# Designing a minibinder for a DUF2251 domain-containing protein

The target was a DUF2251 domain-containing protein from Streptosporangiaceae.

Target sequence: MIVRCVQITGPDGEPIDAYPGVHVGGQYVVLEVYSDAEVYYVRIIGDDDESPGTLWDPSMFETVDPRIPTCWTMTLEDGMLRAAPSSWHRVGFWNDYFDRAPQAVADFEEGKAATLAESTCL

Starting binder sequence: SPLKEFMKWLEKQGHAGEQAKKILEKGVDKATPKQKKFLAHMYKIKYSENGGDKKELAAVLKLFQ

Here is the predicted structure of the unmutated complex.
Amino acid sequence: MIVRCVQITGPDGEPIDAYPGVHVGGQYVVLEVYSDAEVYYVRIIGDDDESPGTLWDPSMFETVDPRIPTCWTMTLEDGMLRAAPSSWHRVGFWNDYFDRAPQAVADFEEGKAATLAESTCL
Amino acid sequence: SPLKEFMKWLEKQGHAGEQAKKILEKGVDKATPKQKKFLAHMYKIKYSENGGDKKELAAVLKLFQ
């Protein structure tokens, strides 16, 4: 799944000129999607080629490649659809990753690599 | 408090986290309906990642109505 940045938004939803990690016209691999019936949010690989592990406002993007990686699993709990590599679904995964727990880092890198292999087929 | 823990989680969420944090700092009573929906979605994501108490989830989401 690949998205293109079409605008950059500030805290009040207003257009702003710049934000670190994306640029208008840039294309980005999606690593994770959270969705309900009304809206979705994404984690992407940003401009710095590092895994951002952060959430982005979907109003900033349009979809360029709608294909869902086969390495992702989907769960639906309490009206929230979550689509990501299977090891990332465990409770506290992102907290462990941001705390640099070795297993969470390894699981993140494995899921990122598998996602890239299906998304960037260059 | 649930909102204090939410603010800590938001600090790690990059662009969307910074937007939600600024809305909370101004006060939920000053938030637009669109901004309240955004806060509710961000809190649901936090709950999905970390789990928690369903009664607490419902109480916090009521603050964002």

All structures and changes in binding were computed predictions, not laboratory measurements.

## Helix 3 and the target's strands

The first mutant carried p.His41Tyr, p.Ile45Tyr and p.Tyr47Trp in binder helix 3, and it ranked higher than the starting design. His41 had rested on target Val39 and Tyr41; its replacement covered more surface and hydrogen-bonded to the backbone of target Tyr34 and Tyr41. Binder Tyr45 retained isoleucine's packing against target Tyr34 and Leu55 and added hydrogen bonds to target Glu32, Arg43 and Arg82. Position 47 remained peripheral. No single mutation could be credited, and all three passed into the parent sequence.

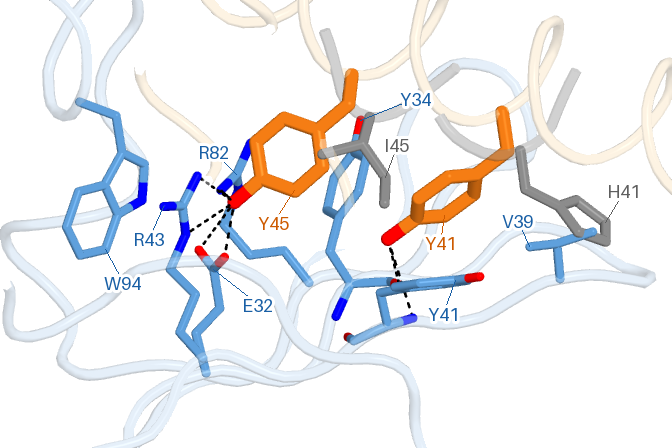
Mutations p.His41Tyr and p.Ile45Tyr, with old side chains in gray, new ones in orange, and target residues including Glu32, Tyr34, Tyr41, Arg43 and Arg82 in blue. Throughout, dashed lines are the polar contacts of just the one model drawn; some don't hold up in repeat predictions, and the text doesn't count them.

Combining p.Glu18Gln, p.Gln35Met and p.Glu49Asp gave a large predicted loss. Gln18 let go of target Tyr19, and the shorter Asp49 lacked glutamate's salt bridge to target Arg82. Binder Gln13 also lost its hold on target Arg43 and Leu55. New packing of Met35 against target Pro11 and Asp12 apparently did not compensate.

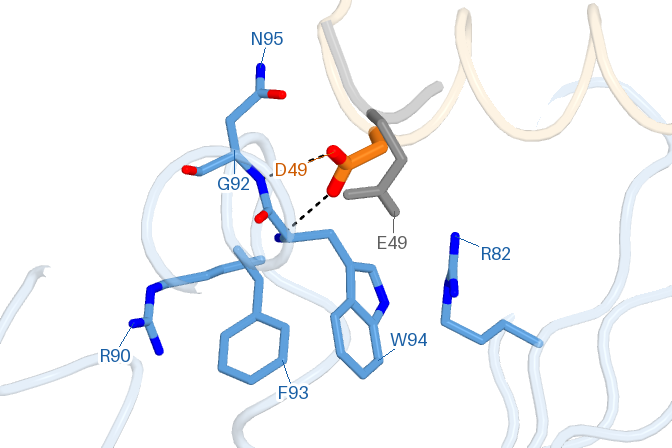
Mutation p.Glu49Asp beside target Arg82, Gly92, Trp94 and Asn95.

A mutant with p.Gln13Val, p.Met42Trp and p.Tyr45Arg ranked far lower than the parent sequence. All three original residues had touched target Leu55, and none of the replacements did. Valine could not supply Gln13's hydrogen bond to target Arg43, while Arg45 may have been repelled by target Arg43 and Arg82.

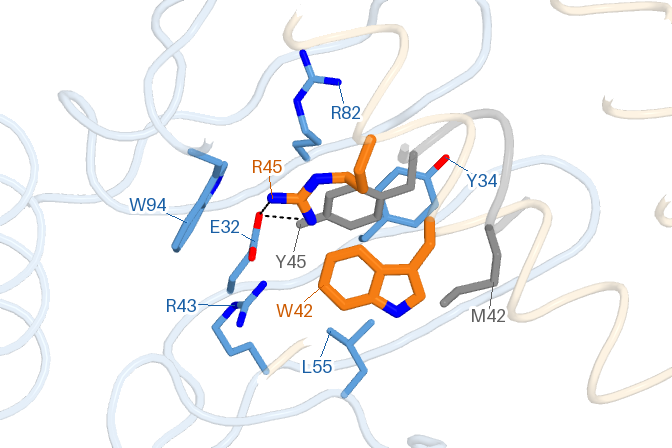
Mutations p.Tyr45Arg and p.Met42Trp with target Tyr34, Arg43, Leu55 and Arg82.

The set p.Gln35Phe, p.Lys37Arg and p.Phe38Leu was predicted to be deleterious. Arg37 stayed against target Glu38 but lost lysine's salt bridge, and Phe35 only grazed target Asp12. Leu38 still met target Tyr41, though perhaps less effectively than an aromatic ring.

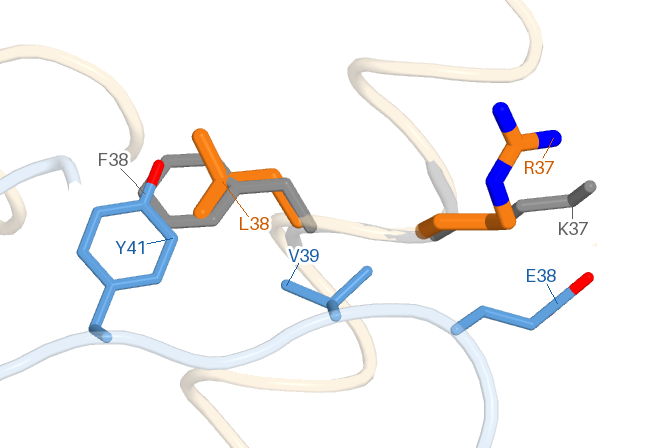
Mutations p.Lys37Arg and p.Phe38Leu near target Glu38, Val39 and Tyr41.

With p.Lys44Val, p.Tyr45Phe and p.Trp47Met, the binder ranked far worse. It could not be placed reliably on the target, so its contacts were unknown. Chemically, the mutations removed the charge that had paired Lys44 with target Asp36 and the hydrogen-bonding hydroxyl of Tyr45, either of which may have mattered in this parent sequence.

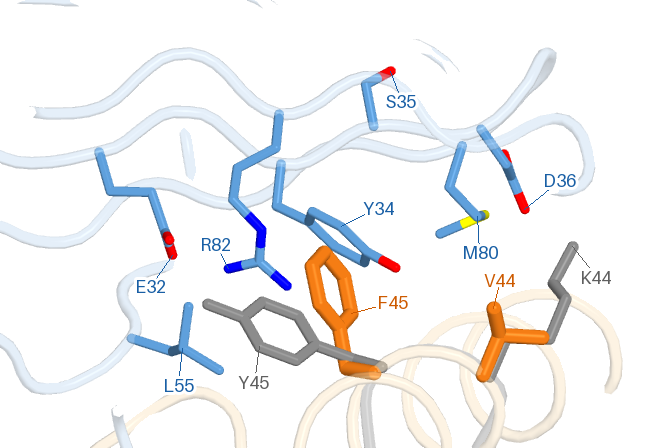
Mutations p.Tyr45Phe and p.Lys44Val laid onto the pose of the parent sequence, with target Glu32, Tyr34, Asp36 and Arg82.

Introducing p.Met42Trp, p.Asn50Tyr and p.Gly51Met produced a large predicted loss, again without a trustworthy model of the complex. Met42 had leaned on target Leu55, and Asn50 had hydrogen-bonded to target Asn95. Each replacement added bulk, but the cause remained unresolved.

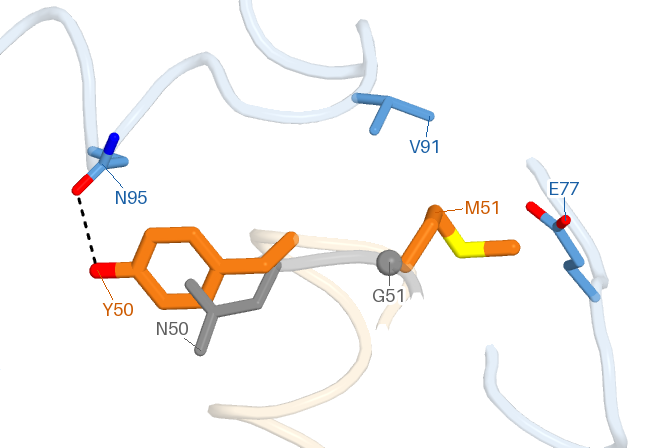
Mutations p.Asn50Tyr and p.Gly51Met with target Glu77, Val91 and Asn95.

## The surface around target Leu55 and Tyr41

The mutant bearing p.Lys12Arg, p.Ala16Leu and p.Asn50Asp was predicted to bind much more weakly. Ala16 had formed a backbone hydrogen bond with target Leu55. Leu16 reached target Trp56 but lost that bond, and binder Gln13 detached from target Arg43 and Leu55, suggesting that the larger side chain held the backbones apart. Arg12 also lacked the salt bridge to target Asp99, whereas Asp50 kept the bond to target Asn95.

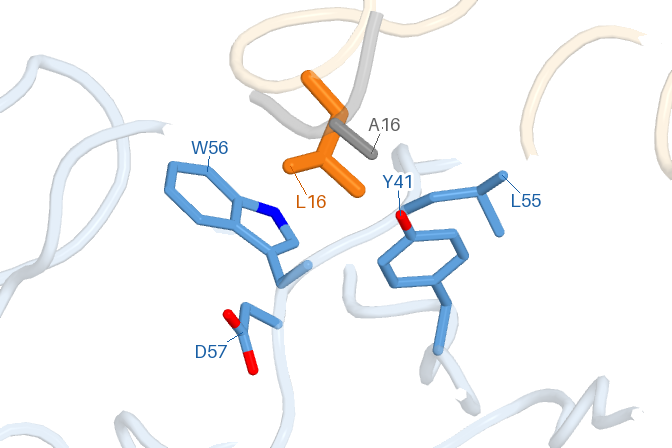
Mutation p.Ala16Leu among target Tyr41, Leu55, Trp56 and Asp57.

Together, p.Phe38Tyr, p.Tyr41Val and p.Gly51Trp ranked far lower. Val41 preserved some packing but could not reproduce tyrosine's hydrogen bonds to the target backbone. Although Tyr38 still met target Tyr41 and Trp51 settled against target Val91, binder Lys12 lost target Phe98 and Asp99, and binder Gln13 lost target Arg43. These distant changes suggested a shift of the whole binder.

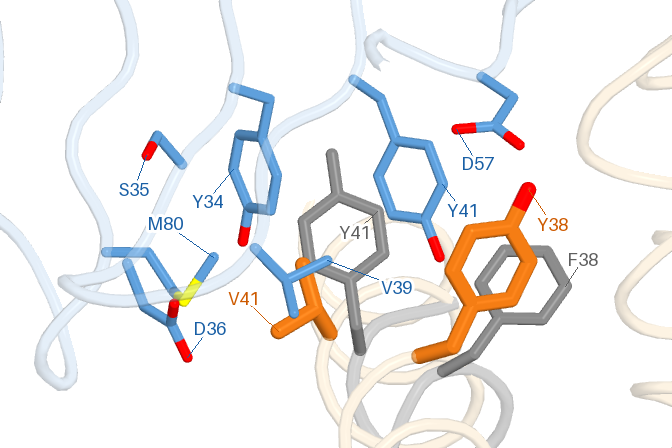
Mutations p.Tyr41Val and p.Phe38Tyr facing target Tyr34, Val39, Tyr41 and Met80.

The mutant with p.Tyr41Arg, p.Tyr45Ile and p.Leu57Lys was predicted to bind more tightly. Arg41 exchanged hydrogen bonds to the backbone for salt bridges with target Asp36 and Glu38, while still lying against target Val39, Tyr41 and Met80. In helix 4, where leucine had made no lasting contact, Lys57 paired with target Glu77 and Asp78. The restored Ile45 gave up tyrosine's hydrogen bonds and nestled against target Tyr34, Tyr41 and Leu55. Matching the acidic patches with positive charge plausibly explained the gain, and this mutant became the parent sequence.

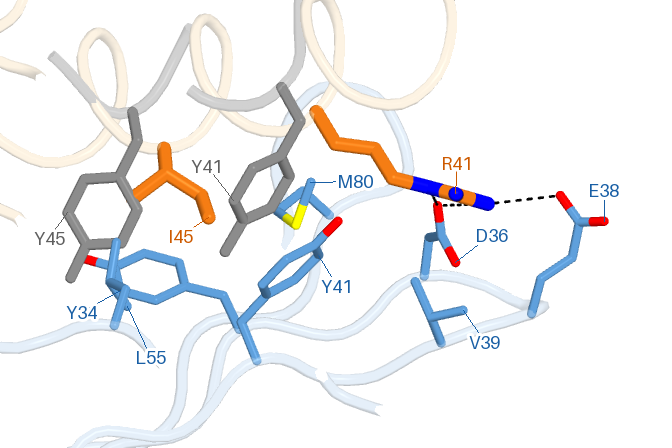
Mutations p.Tyr41Arg and p.Tyr45Ile with target Tyr34, Asp36, Glu38, Tyr41 and Leu55.

## Helix 2 and the loop around target Pro11

The combination of p.Gly17Ala, p.Gln19Tyr and p.Trp47His ranked far worse than the new parent sequence. Gln19 had hydrogen-bonded to target Thr9 and the Gly10 backbone, whereas Tyr19 merely lay against target Pro11 and Asp12. Positions 17 and 47 made little or no contact before or after. Binder Arg41 and Ile45 both lost target Tyr41, so the disturbance appeared to extend to helix 3.

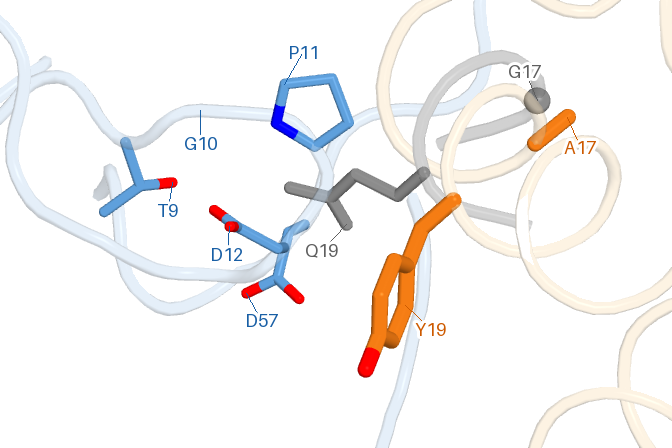
Mutations p.Gln19Tyr and p.Gly17Ala beside target Thr9, Gly10, Pro11 and Asp12.

Next, p.Lys12Arg, p.His15Trp and p.Glu49Asp gave a predicted loss. Arg12 gained a salt bridge to target Asp99, Trp15 extended onto target Gly10 and Pro11, and Asp49 paired with target Arg82 but stopped packing against target Tyr34 and Trp94. Binder Gln19 lost its bond to target Gly10, and binder Lys22 left target Pro11. The large indole may have gained its contacts at its neighbours' expense.

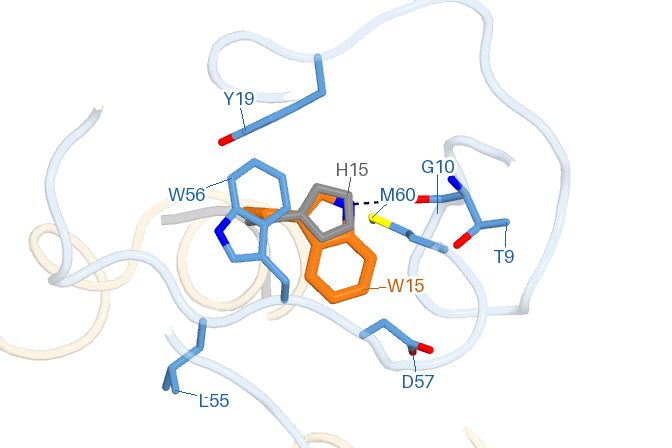
Mutation p.His15Trp among target Thr9, Gly10, Tyr19, Trp56 and Met60.

Mutations p.Gly14Ser, p.Lys22Arg and p.Lys44Arg were jointly predicted to be strongly deleterious. Arg22 lost lysine's salt bridge to target Asp12. Arg44 formed one with target Asp78, but surrendered a bond to that residue's backbone and packing against target Met80. Ser14 touched target Thr54, yet may have strained a binder loop suited to glycine. Preserving charge had not preserved the contacts.

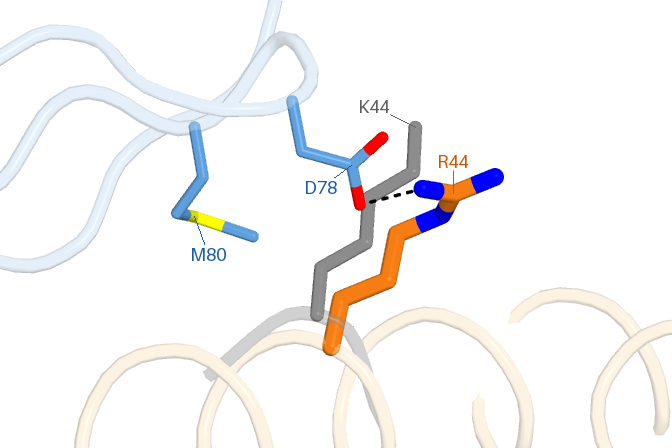
Mutation p.Lys44Arg next to target Asp78 and Met80.

## The central patch and its rim

A mutant carrying p.Lys12Tyr, p.Lys44Ala and p.Ser48Tyr was predicted to be neutral. Tyr12 kept the contact with target Phe98, while Ala44 retained target Met80 but lost target Asp78. Where serine had scarcely reached the surface, Tyr48 spread across target Tyr34 and Arg82 and bonded to the backbone of target Thr75, Glu77 and Met80. Gains and losses may have cancelled, and the parent sequence was retained.

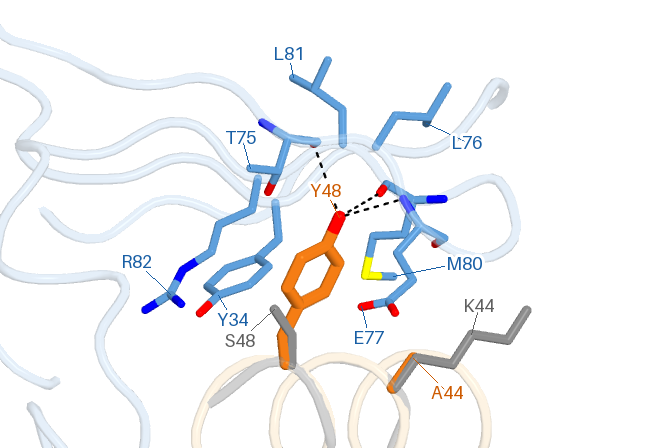
Mutations p.Ser48Tyr and p.Lys44Ala with target Tyr34, Thr75, Glu77, Met80 and Arg82.

With p.Lys26Arg, p.Phe38Pro and p.Ile45Val, the design was predicted to bind much more weakly. The shorter Val45 kept target Tyr34 but no longer reached target Tyr41 or Leu55. Pro38 all but lost target Tyr41 and, lacking a backbone amide hydrogen, may have distorted helix 3. Arg26 did not maintain the salt bridge to target Asp12.

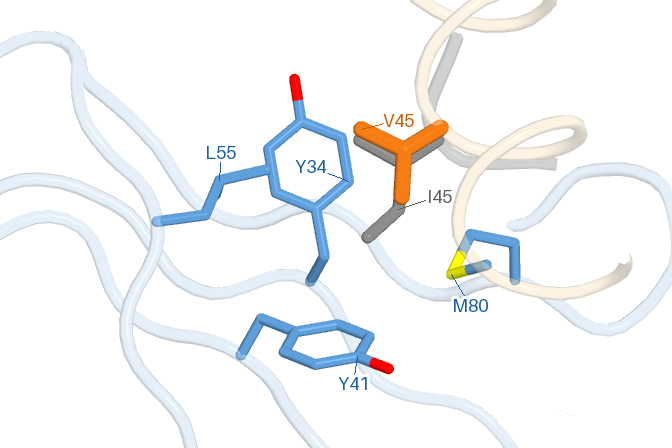
Mutation p.Ile45Val facing target Tyr34, Tyr41, Leu55 and Met80.

The set p.Gln19Phe, p.Lys37Tyr and p.Asn50Tyr ranked far lower. Phe19 covered target Thr9, Gly10 and Pro11 without glutamine's hydrogen bonds, and Tyr37 replaced the salt bridge to target Glu38 with a hydrogen bond. Tyr50 remained bonded to target Asn95. Aromatic bulk seemed a poor substitute for the polar pairings at the rim.

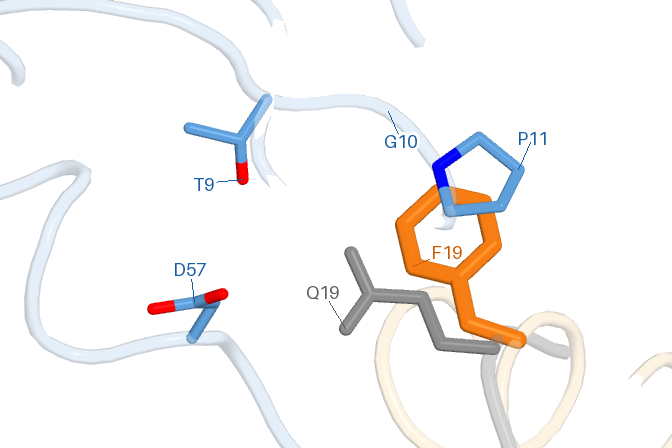
Mutation p.Gln19Phe beside target Thr9, Gly10, Pro11 and Asp57.

The mutant containing p.Lys12Gln, p.His15Tyr and p.Gln19His ranked worse. Tyr15 reproduced histidine's contacts, including those with target Tyr19, Trp56 and Met60. The likelier causes were therefore Gln12, which largely withdrew from target Phe98, and His19, which kept target Pro11 but lost the bonds to target Thr9 and Gly10.

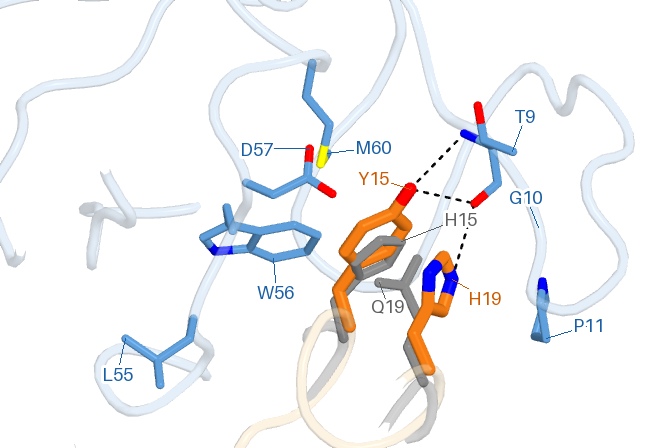
Mutations p.His15Tyr and p.Gln19His with target Thr9, Gly10, Pro11, Trp56 and Met60.

## The interface as a whole

The best design was the ninth mutant, which differed from the start by p.His41Arg, p.Tyr47Trp and p.Leu57Lys. It ranked far better than the starting binder, and its interface was predicted with confidence.

Final binder sequence: SPLKEFMKWLEKQGHAGEQAKKILEKGVDKATPKQKKFLARMYKIKWSENGGDKKEKAAVLKLFQ

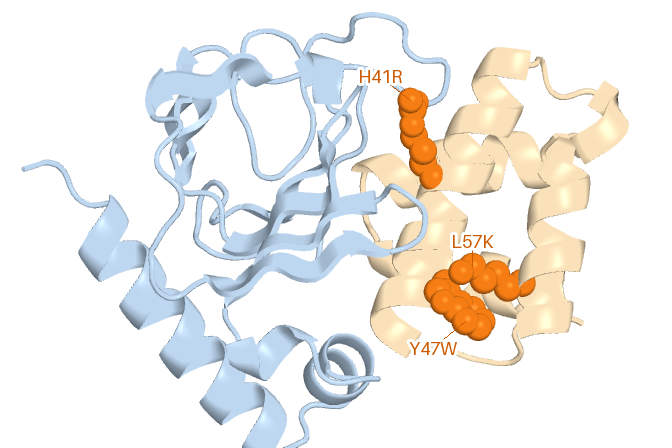
The final complex, with the target in pale blue, the binder in pale orange and side chains that differ from the start as orange spheres.

Because mutations always came in groups, preferences at single positions remained inferences. At the centre, the predictions favored hydrophobic cover for target Tyr34, Tyr41 and Leu55, supplied by binder Trp9, Phe38, Met42 and Ile45. Tyrosine also served at binder position 45 when paired with tyrosine at 41. Binder Gln13 and a small Ala16 secured the backbone of target Leu55, and binder His15 lay against target Tyr19, Trp56 and Met60.

Around this centre, the predictions favored positive side chains facing the target's acidic patches, notably binder Arg41 and Lys57, alongside lysines at 22, 26 and 37. They also favored glutamine at binder position 19, bonding to target Thr9 and Gly10, and glutamate at 49, reaching target Arg43 and Trp94. The binder changes to avoid, judging from the lower-ranked mutants, were rings at 19, extra bulk at 16 or 42, valine at 41 or 45, aspartate at 49 and proline within helix 3.